The target is a GyrI-like small molecule binding domain-containing protein, and the sequence shown may be one domain of it. Its site includes a pocket lined with aromatic side chains, the face of a neighbouring helix and several loops bearing charged residues.

Target sequence: MAFDYKKEYKDLYQPKRMPAIVTVPAMRFVAVDGVGDPNEEGGDYAKAMQLLYGISFTIKMNKKSNNPDEHIDGYFDYTVPPLEGLWSMEKGVPGVDYTRKTDFYWTSMIRLPEFVTDEVFAWAKASFASKHPEVDINRAYLFDFDEGVVAQVMHKGPYDDEPATVTILDGYARSQGYGLDFSDARRHHEIYLSDPRRAKPENLKTIIRHPVVKVG

Starting design, a 64-residue minibinder: MDNYYLLIYKTKKGELKELEVSIITNSDFQDELYDIMQEASNLSSEEVEKKVEELHDKYEDEFQ

Predicted complex (target, then binder):
């Protein structure tokens, strides 16, 4: 039975519809950076998805390798967890502006188990690239991220309804004595629990996290 | 914004084809998708699309 981060860490991956303040521990990710509208067909975002899942599945499926040179110390089978994204605008603009999608800066990322060292990650990139010569493998990097204290909430519904949820989330944070703490490293964060290609818009689930700091 | 894999494979003519494949957090689904990824270059585009749709149908209840 494969380890499932979503089931084991419900406070991180199954928040309630009501906002909460939580502390997110340091995690390791495979990540890809980009700029622009994620909805652009055939665009850079789609290429990032190929890299993230291609590398992630290569790591997961190491369980099927008979090559002793591919042995991973501390390996365990796991379910590749949901896609996440860190989003921002140009420097000096806090958070995101939903009316300016072509100006988005994004880091798309997928959580990796701690057994994924620099050496394991290098193997996974080389392995995936050898089978997929069309990719720009050097775009993918190993990302250690210590997110810390955030306000988080489950958003249910279409992505275009997120501004209303964000207003509620940020208002909640203020009511609890926290201010927003956006910076270059502390960004608007989303975790995608569904896919609009196969789910009805009203059933889409997205976790939203905003960085916060206690203020008086 | 979306949980999908961009599956790229070559046709018999050497043309790269692309297919967006929705992902769920289910280990068996992920294992089965990986198998499709590994064999895609040996299949026609119609066979690849059929295998992906059959996979999605098998796990239909998880996409709700």

All structures and changes in binding here come from computation, with nothing measured in the lab. Each candidate carries substitutions in the binder and is compared with the reference, the best design so far, which at first is the starting design.

## Candidate 1

Q: Does I8L/T25Q/Y34V make the binder bind the target better?

A: No, it is predicted to bind worse. At binder strand position 8, leucine keeps the contacts with target Q50 and E134 and adds H132. In the binder's loop, Q25 still lies against target P81 and P82 but loses threonine's hydrogen bond to target K6. Binder V34 keeps target F57 and M61 and gains K64. With all three made together, the loss cannot be assigned to one.

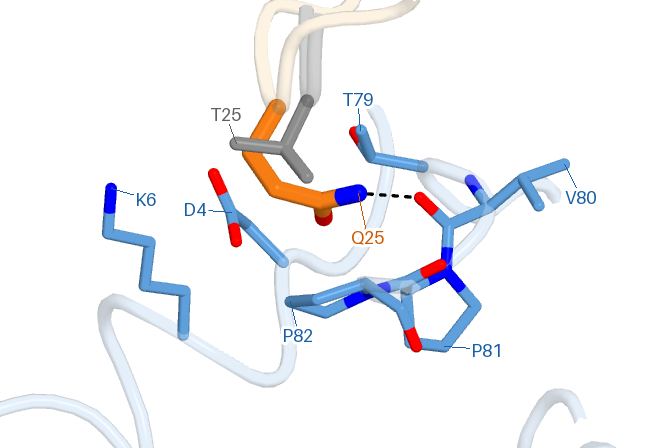
T25Q is shown with the old side chain in gray, the new one in orange and target residues, including K6, P81 and P82, in blue. Here and below, any dashes link polar atoms that lie close in one sampled model; the text counts only contacts that most of the models share.

## Candidate 2

Q: What's the likely effect of Y4F/N26K?

A: Likely a loss in binding. Removing the hydroxyl from binder Y4 leaves the ring against target A46, M49 and R197, and binder loop position 26 only grazes target T79 either way. These local contacts do not explain the result, although binder D2 does lose its salt bridge to target R197.

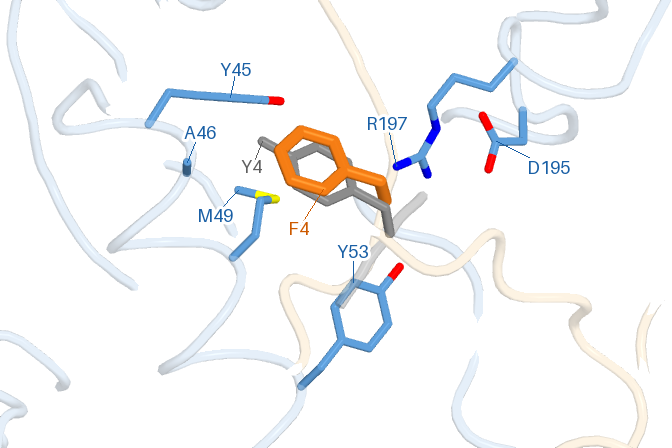
Y4F is shown with target A46, M49 and R197.

## Candidate 3

Q: In which direction does D2Y/L6W move binding?

A: Sharply downward, in the prediction. Binder D2 pairs with target R197 and rests on P196, whereas tyrosine gives these up and sits against target N39 and Y159. Binder L6 lies on target A46 and Q50, which the larger tryptophan hardly reaches. Binder N3 also loses hydrogen bonds to the target backbone, suggesting that the added bulk unsettles the N-terminal segment.

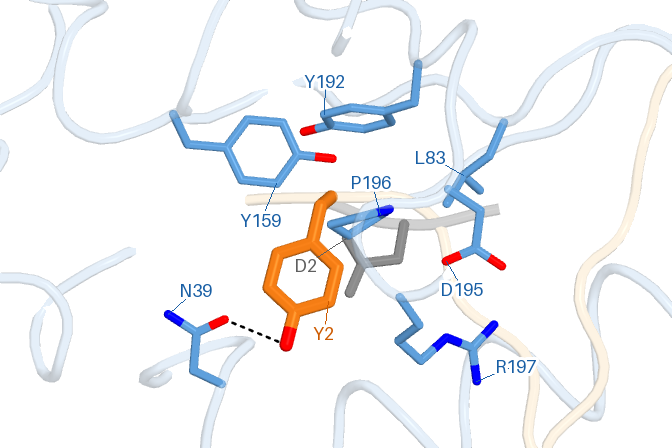
D2Y is shown with target N39, Y159, P196 and R197.

## Candidate 4

Q: Which is expected to bind more tightly, T25P or the reference?

A: The reference, by a wide margin. Proline at binder position 25 still touches target K6 and P82, but loses the hydrogen bond to K6 and the contact with P81. Proline restricts the backbone and has no hydrogen bond donor, so it may distort this loop. Contacts also slip at binder M1 and D2.

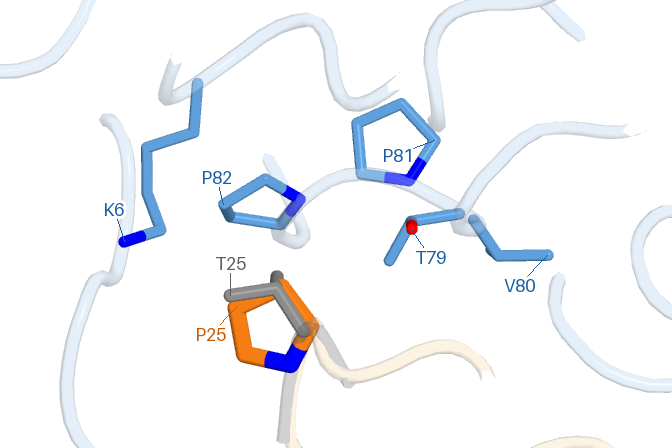
T25P is shown with target K6, P81 and P82.

## Candidate 5

Q: Does E20D/S27Y improve binding?

A: No, predicted binding is far worse. The shorter D20 on the binder's second strand keeps the salt bridge to target R197 but no longer packs against it. In the binder's first helix, Y27 trades serine's hydrogen bond to target K60 for bonds to K63 and D77, and touches target A2. New contacts alone do not ensure a better design, and either substitution could be responsible.

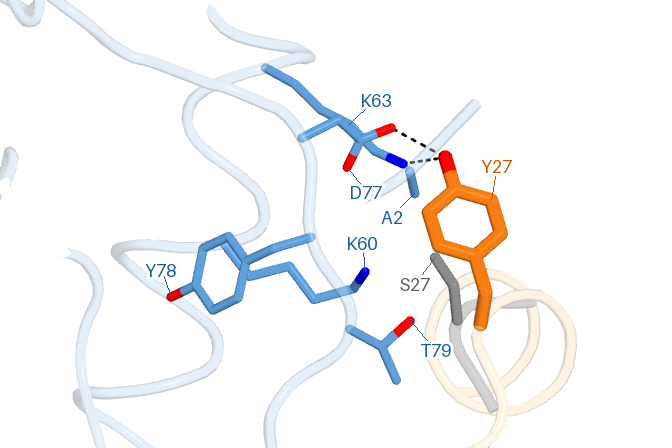
S27Y is shown with target A2, K60, K63 and D77.

## Candidate 6

Q: What's the likely effect of D31E?

A: Likely no real change in binding. Binder D31, in the first helix, forms salt bridges with target K60 and K63. Glutamate keeps only the K63 bridge, while still touching target M61 and lying near the like-charged D77. This lysine-rich patch seems to accept either length of acidic side chain.

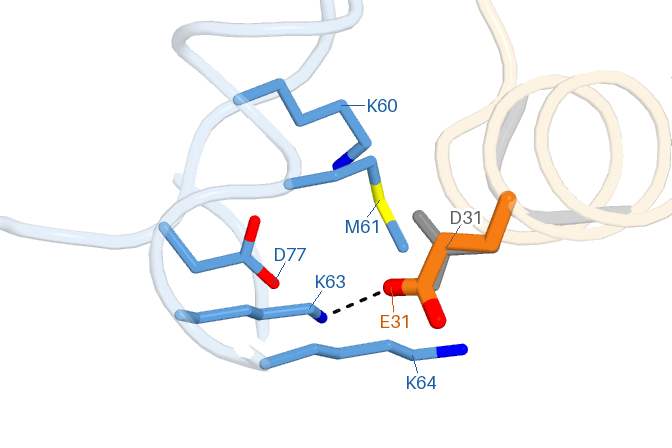
D31E is shown with target K60, M61, K63 and D77.

## Candidate 7

Q: For M1F/Y4W/S27R, what is the direction of any change in binding?

A: Downward, with a large predicted loss. Binder F1 occupies methionine's pocket among target P38, W87, Y159 and Y192, and binder W4 keeps target A46, M49 and R197. However, the backbone at binder positions 1 and 2 loses its hydrogen bonds to target Y45, perhaps displaced by the larger rings. Binder R27 exchanges the bond to target K60 for a salt bridge with D77, bringing positive charge to an area already rich in lysines.

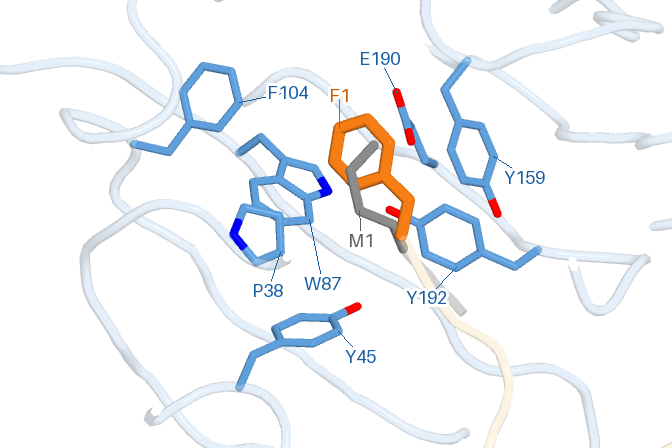
M1F is shown with target P38, Y45, W87, Y159 and Y192.

## Candidate 8

Q: Which is predicted to bind more tightly, I8V or the reference?

A: The I8V variant, which becomes the reference. Valine is one carbon smaller than isoleucine and shares the branching that suits a strand. It touches the same target residues, Q50 and E134, so the contacts do not explain the gain. Binder D2 loses its hydrogen bond to target Y159 here, as it does in several poorer candidates, so that bond is a weak guide to the outcome.

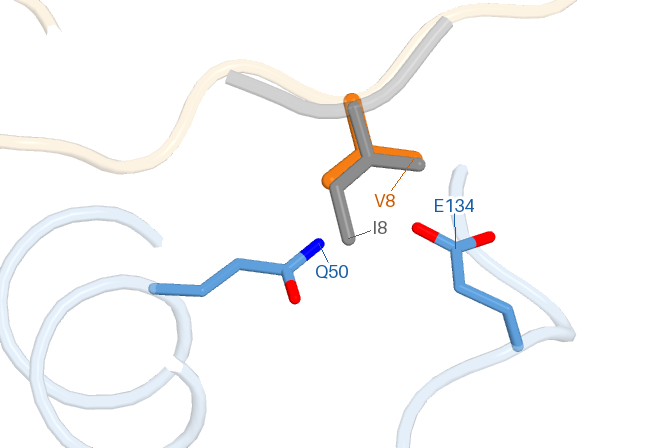
I8V is shown with target Q50 and E134.

## Candidate 9

Q: Does D2G/V8I/Y34M make the binder bind better?

A: No, predicted binding stays about the same. Glycine at binder position 2 gives up the salt bridge to target R197, but also removes a negative charge near target D195, and its backbone bonds to Y159. Binder I8 keeps target Q50 and E134, and binder M34 keeps F57 and M61. Since V8I undoes an earlier gain, the other substitutions may be compensating. The reference keeps V8.

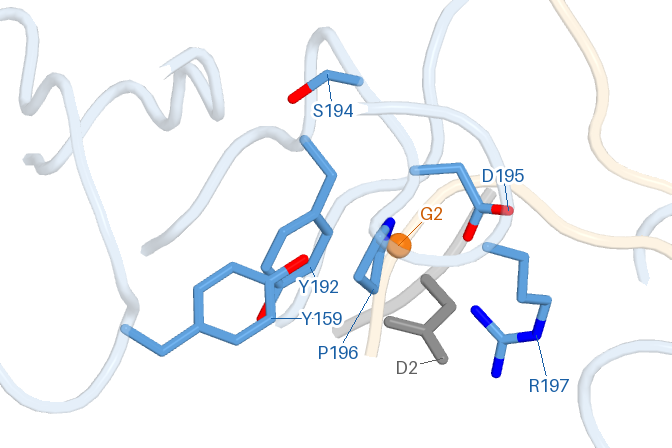
D2G is shown with target Y159, D195, P196 and R197.

## Candidate 10

Q: What's the likely effect of Y4E/Y34F?

A: Likely a large loss in binding. The prediction no longer places the binder reliably, so there are no new contacts to interpret. Y4E replaces a ring lying on target A46, M49 and R197 with a charged group, plausibly a poor partner for the nonpolar part of that surface. Y34F, facing target F57 and M61, only removes a hydroxyl. Chemistry points to the glutamate, but it is not tested alone.

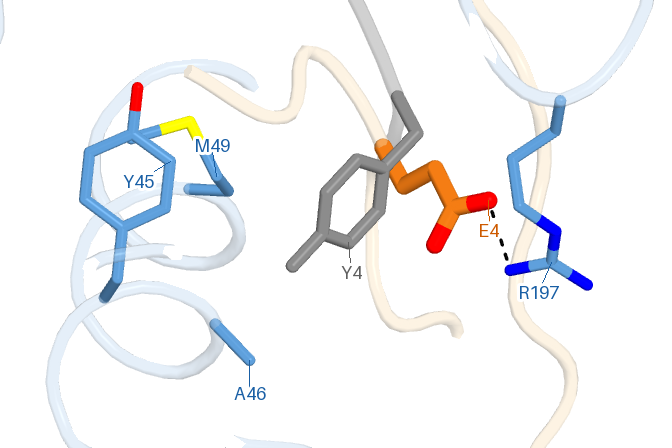
Y4E is shown with target Y45, A46, M49 and R197.

## Candidate 11

Q: Which way does binding move with I23M/H56Q?

A: Upward: predicted binding improves, and both substitutions join the reference. Binder loop position 23 stays on target Y53 and F57, where flexible methionine may fit the rings more closely. In the binder's second helix, Q56 lies against target R198 as histidine did. Binder M1 and Y4 gain packing on target Y45, while binder Y34 leaves F57. Neither substitution can be credited separately.

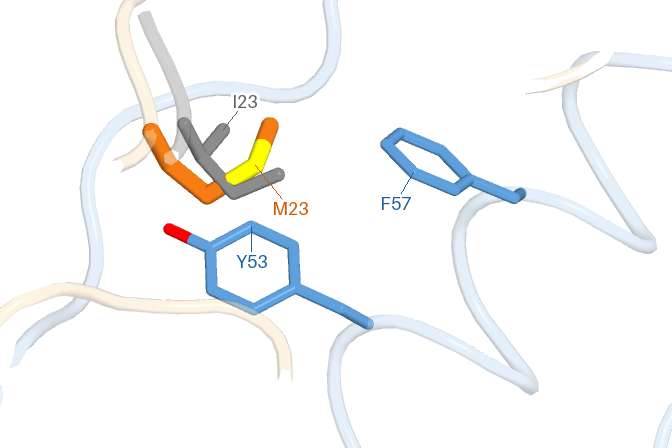
I23M is shown with target Y53 and F57.

## Candidate 12

Q: Is N3D/E20D or the reference expected to bind more tightly?

A: The reference, by far. Binder N3 hydrogen bonds to target Y53 and the backbone of Y192, and its own backbone bonds to D195. Aspartate keeps Y53 and the packing on target L83 but loses Y192 and D195. It lacks asparagine's side-chain donor and adds an acid near the acidic D195, which may explain this. Binder D20 retains its contacts with target R197, yet E20D also appears in candidate 5 and remains a suspect.

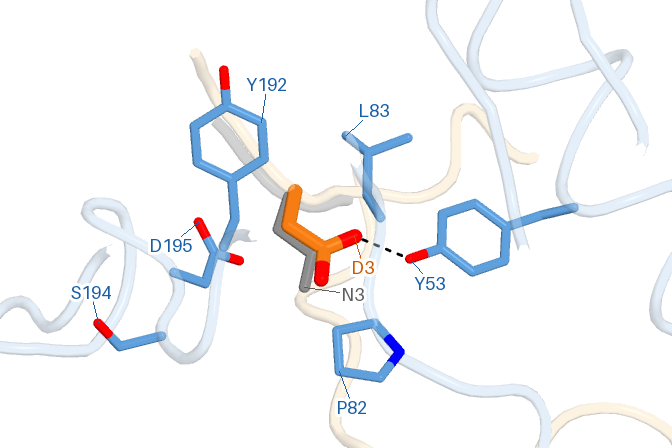
N3D is shown with target Y53, L83, Y192 and D195.

## Candidate 13

Q: Does S22V/E53F/D57S strengthen binding?

A: No, it is modelled to bind worse. On the binder's second strand, V22 touches target D195, R197 and R198 but cannot make serine's hydrogen bond to D195. Binder E53 and D57, in the second helix, both form salt bridges with target R198, while their replacements make no lasting contact. Removing polar partners from this charged target loop is a plausible cause.

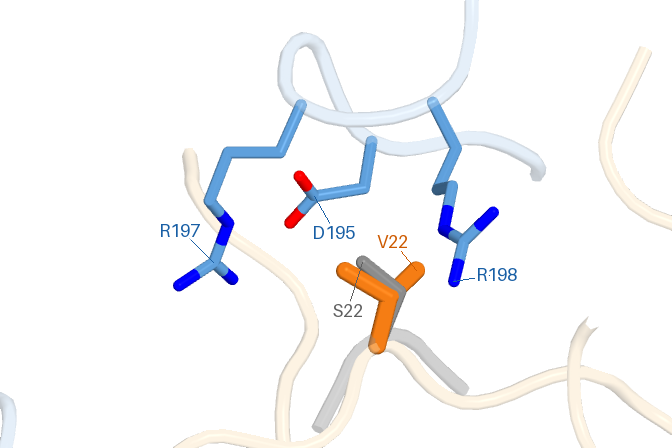
S22V is shown with target D195, R197 and R198.

## Candidate 14

Q: What's the likely effect of N3Y/S22K?

A: Likely a steep loss in binding. Binder Y3 packs against target L83, Y192, S194 and P196 and bonds to the S194 backbone, but loses the hydrogen bonds to Y53, Y192 and D195. Binder K22 touches target D195 without forming a salt bridge, and loses both serine's hydrogen bond and the contact with R198. Both positions seem to suit small polar side chains, though neither is changed alone.

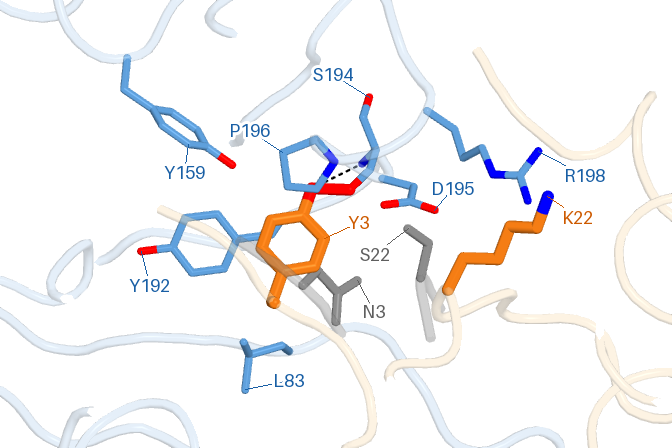
N3Y/S22K is shown with target L83, Y192, S194, D195, P196 and R198.

## Candidate 15

Q: In which direction, if any, does V8A/F63Y shift binding?

A: Neither, as predicted binding is about level. Binder V8 rests on target Q50, while alanine only brushes Q50, H132 and E134. Near the binder's C-terminus, Y63 lies on target R198 just as phenylalanine does. Close packing at position 8 appears dispensable, at least in this pairing.

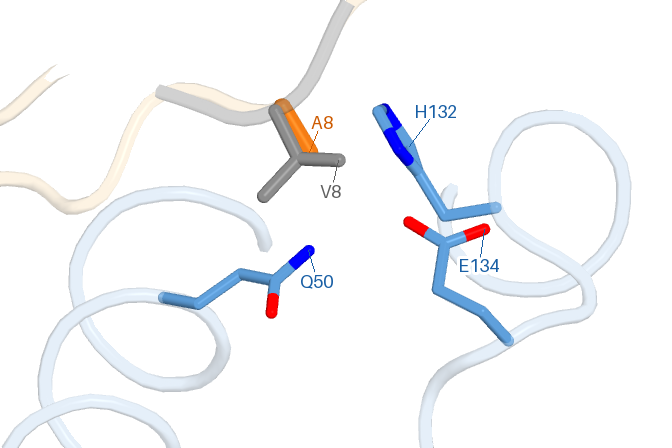
V8A is shown with target Q50, H132 and E134.

## Candidate 16

Q: Which is predicted to bind more tightly, D2G/T25S/S27D or the reference?

A: The D2G/T25S/S27D variant, and all three substitutions are carried forward. Binder G2 keeps the backbone bond to target Y45 while shedding both the R197 salt bridge and the like charge near D195. Binder M1 gains backbone bonds to target P38 and N39, perhaps helped by glycine's flexibility.

Binder S25 stays on target P81 and P82 and swaps the hydrogen bond to K6 for one to the V80 backbone. Losing K6 is therefore unlikely to be the whole explanation for candidates 1 and 4. Binder D27 turns the hydrogen bond to target K60 into a salt bridge and touches A2 and T79, despite lying near the acidic D77. The gain belongs to the combination.

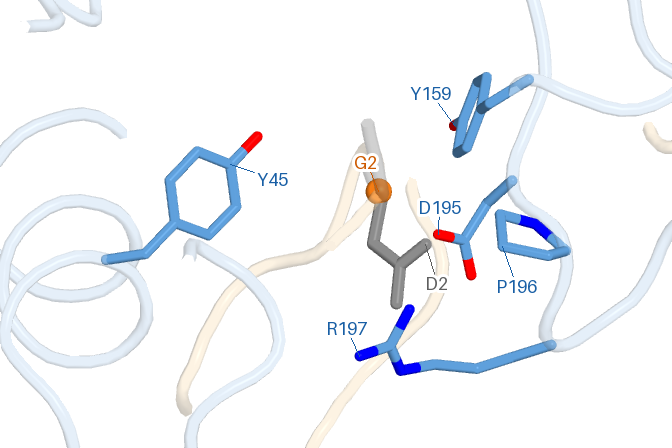
D2G is shown with target Y45, D195, P196 and R197.

## Candidate 17

Q: Does Q30M make the binder bind the target better?

A: No, computed binding is about unchanged. Methionine in the binder's first helix keeps glutamine's packing on target F57 and V80 but loses the hydrogen bond to the V80 backbone. Meanwhile, binder S25 gains a hydrogen bond to target K6. Packing may matter more than polarity at position 30, and the reference keeps Q30.

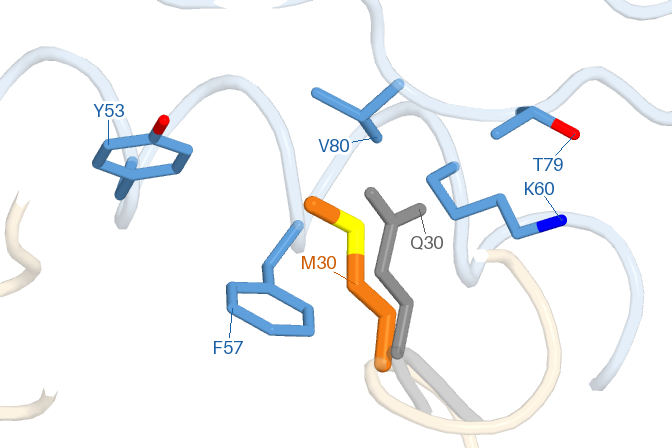
Q30M is shown with target F57, T79 and V80.

## The final design

The best design overall is candidate 16, carrying D2G/I8V/I23M/T25S/S27D/H56Q. It is predicted to bind far better than the starting design, with a confidently modelled interface.

Final sequence: MGNYYLLVYKTKKGELKELEVSMISNDDFQDELYDIMQEASNLSSEEVEKKVEELQDKYEDEFQ

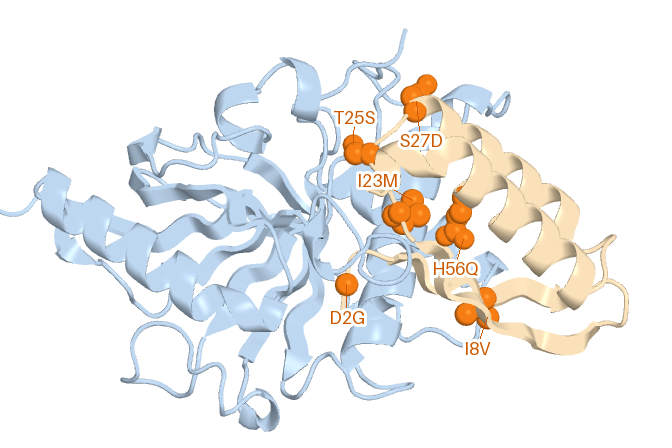
The final complex is shown with the target in pale blue, the binder in pale orange and the side chains that differ from the start as orange spheres.

## What this target wants

The predictions favor a binder whose N-terminus reaches into the pocket of target P38, W87, Y159 and Y192. Methionine at binder position 1 fills it, glycine suits position 2, and asparagine at 3 bonds to target Y53 and the Y192 backbone. Along the target helix from Y45 to M61, they favor nonpolar and aromatic packing from binder Y4, Y5, L6, M23, L33 and Y34, though Y5 and L33 are never varied. Valine is preferred to isoleucine at binder position 8.

Around this core, the favored side chains are small and polar at binder positions 22 and 25, with serine bonding to target D195 and the V80 backbone respectively. Acids at binder positions 27 and 31 meet target K60 and K63, while binder E20 pairs with target R197, and binder E53, D57 and E60 with R198. Binder positions 30 and 31 tolerate methionine and glutamate respectively.

The clearest thing to avoid is proline at binder position 25. On evidence from combined substitutions, the predictions also disfavor larger rings at binder positions 1 to 4 and 6, acids at 3 or 4, a shortened acid at 20, bulky residues at 27, and the removal of polar partners for target D195 and R198.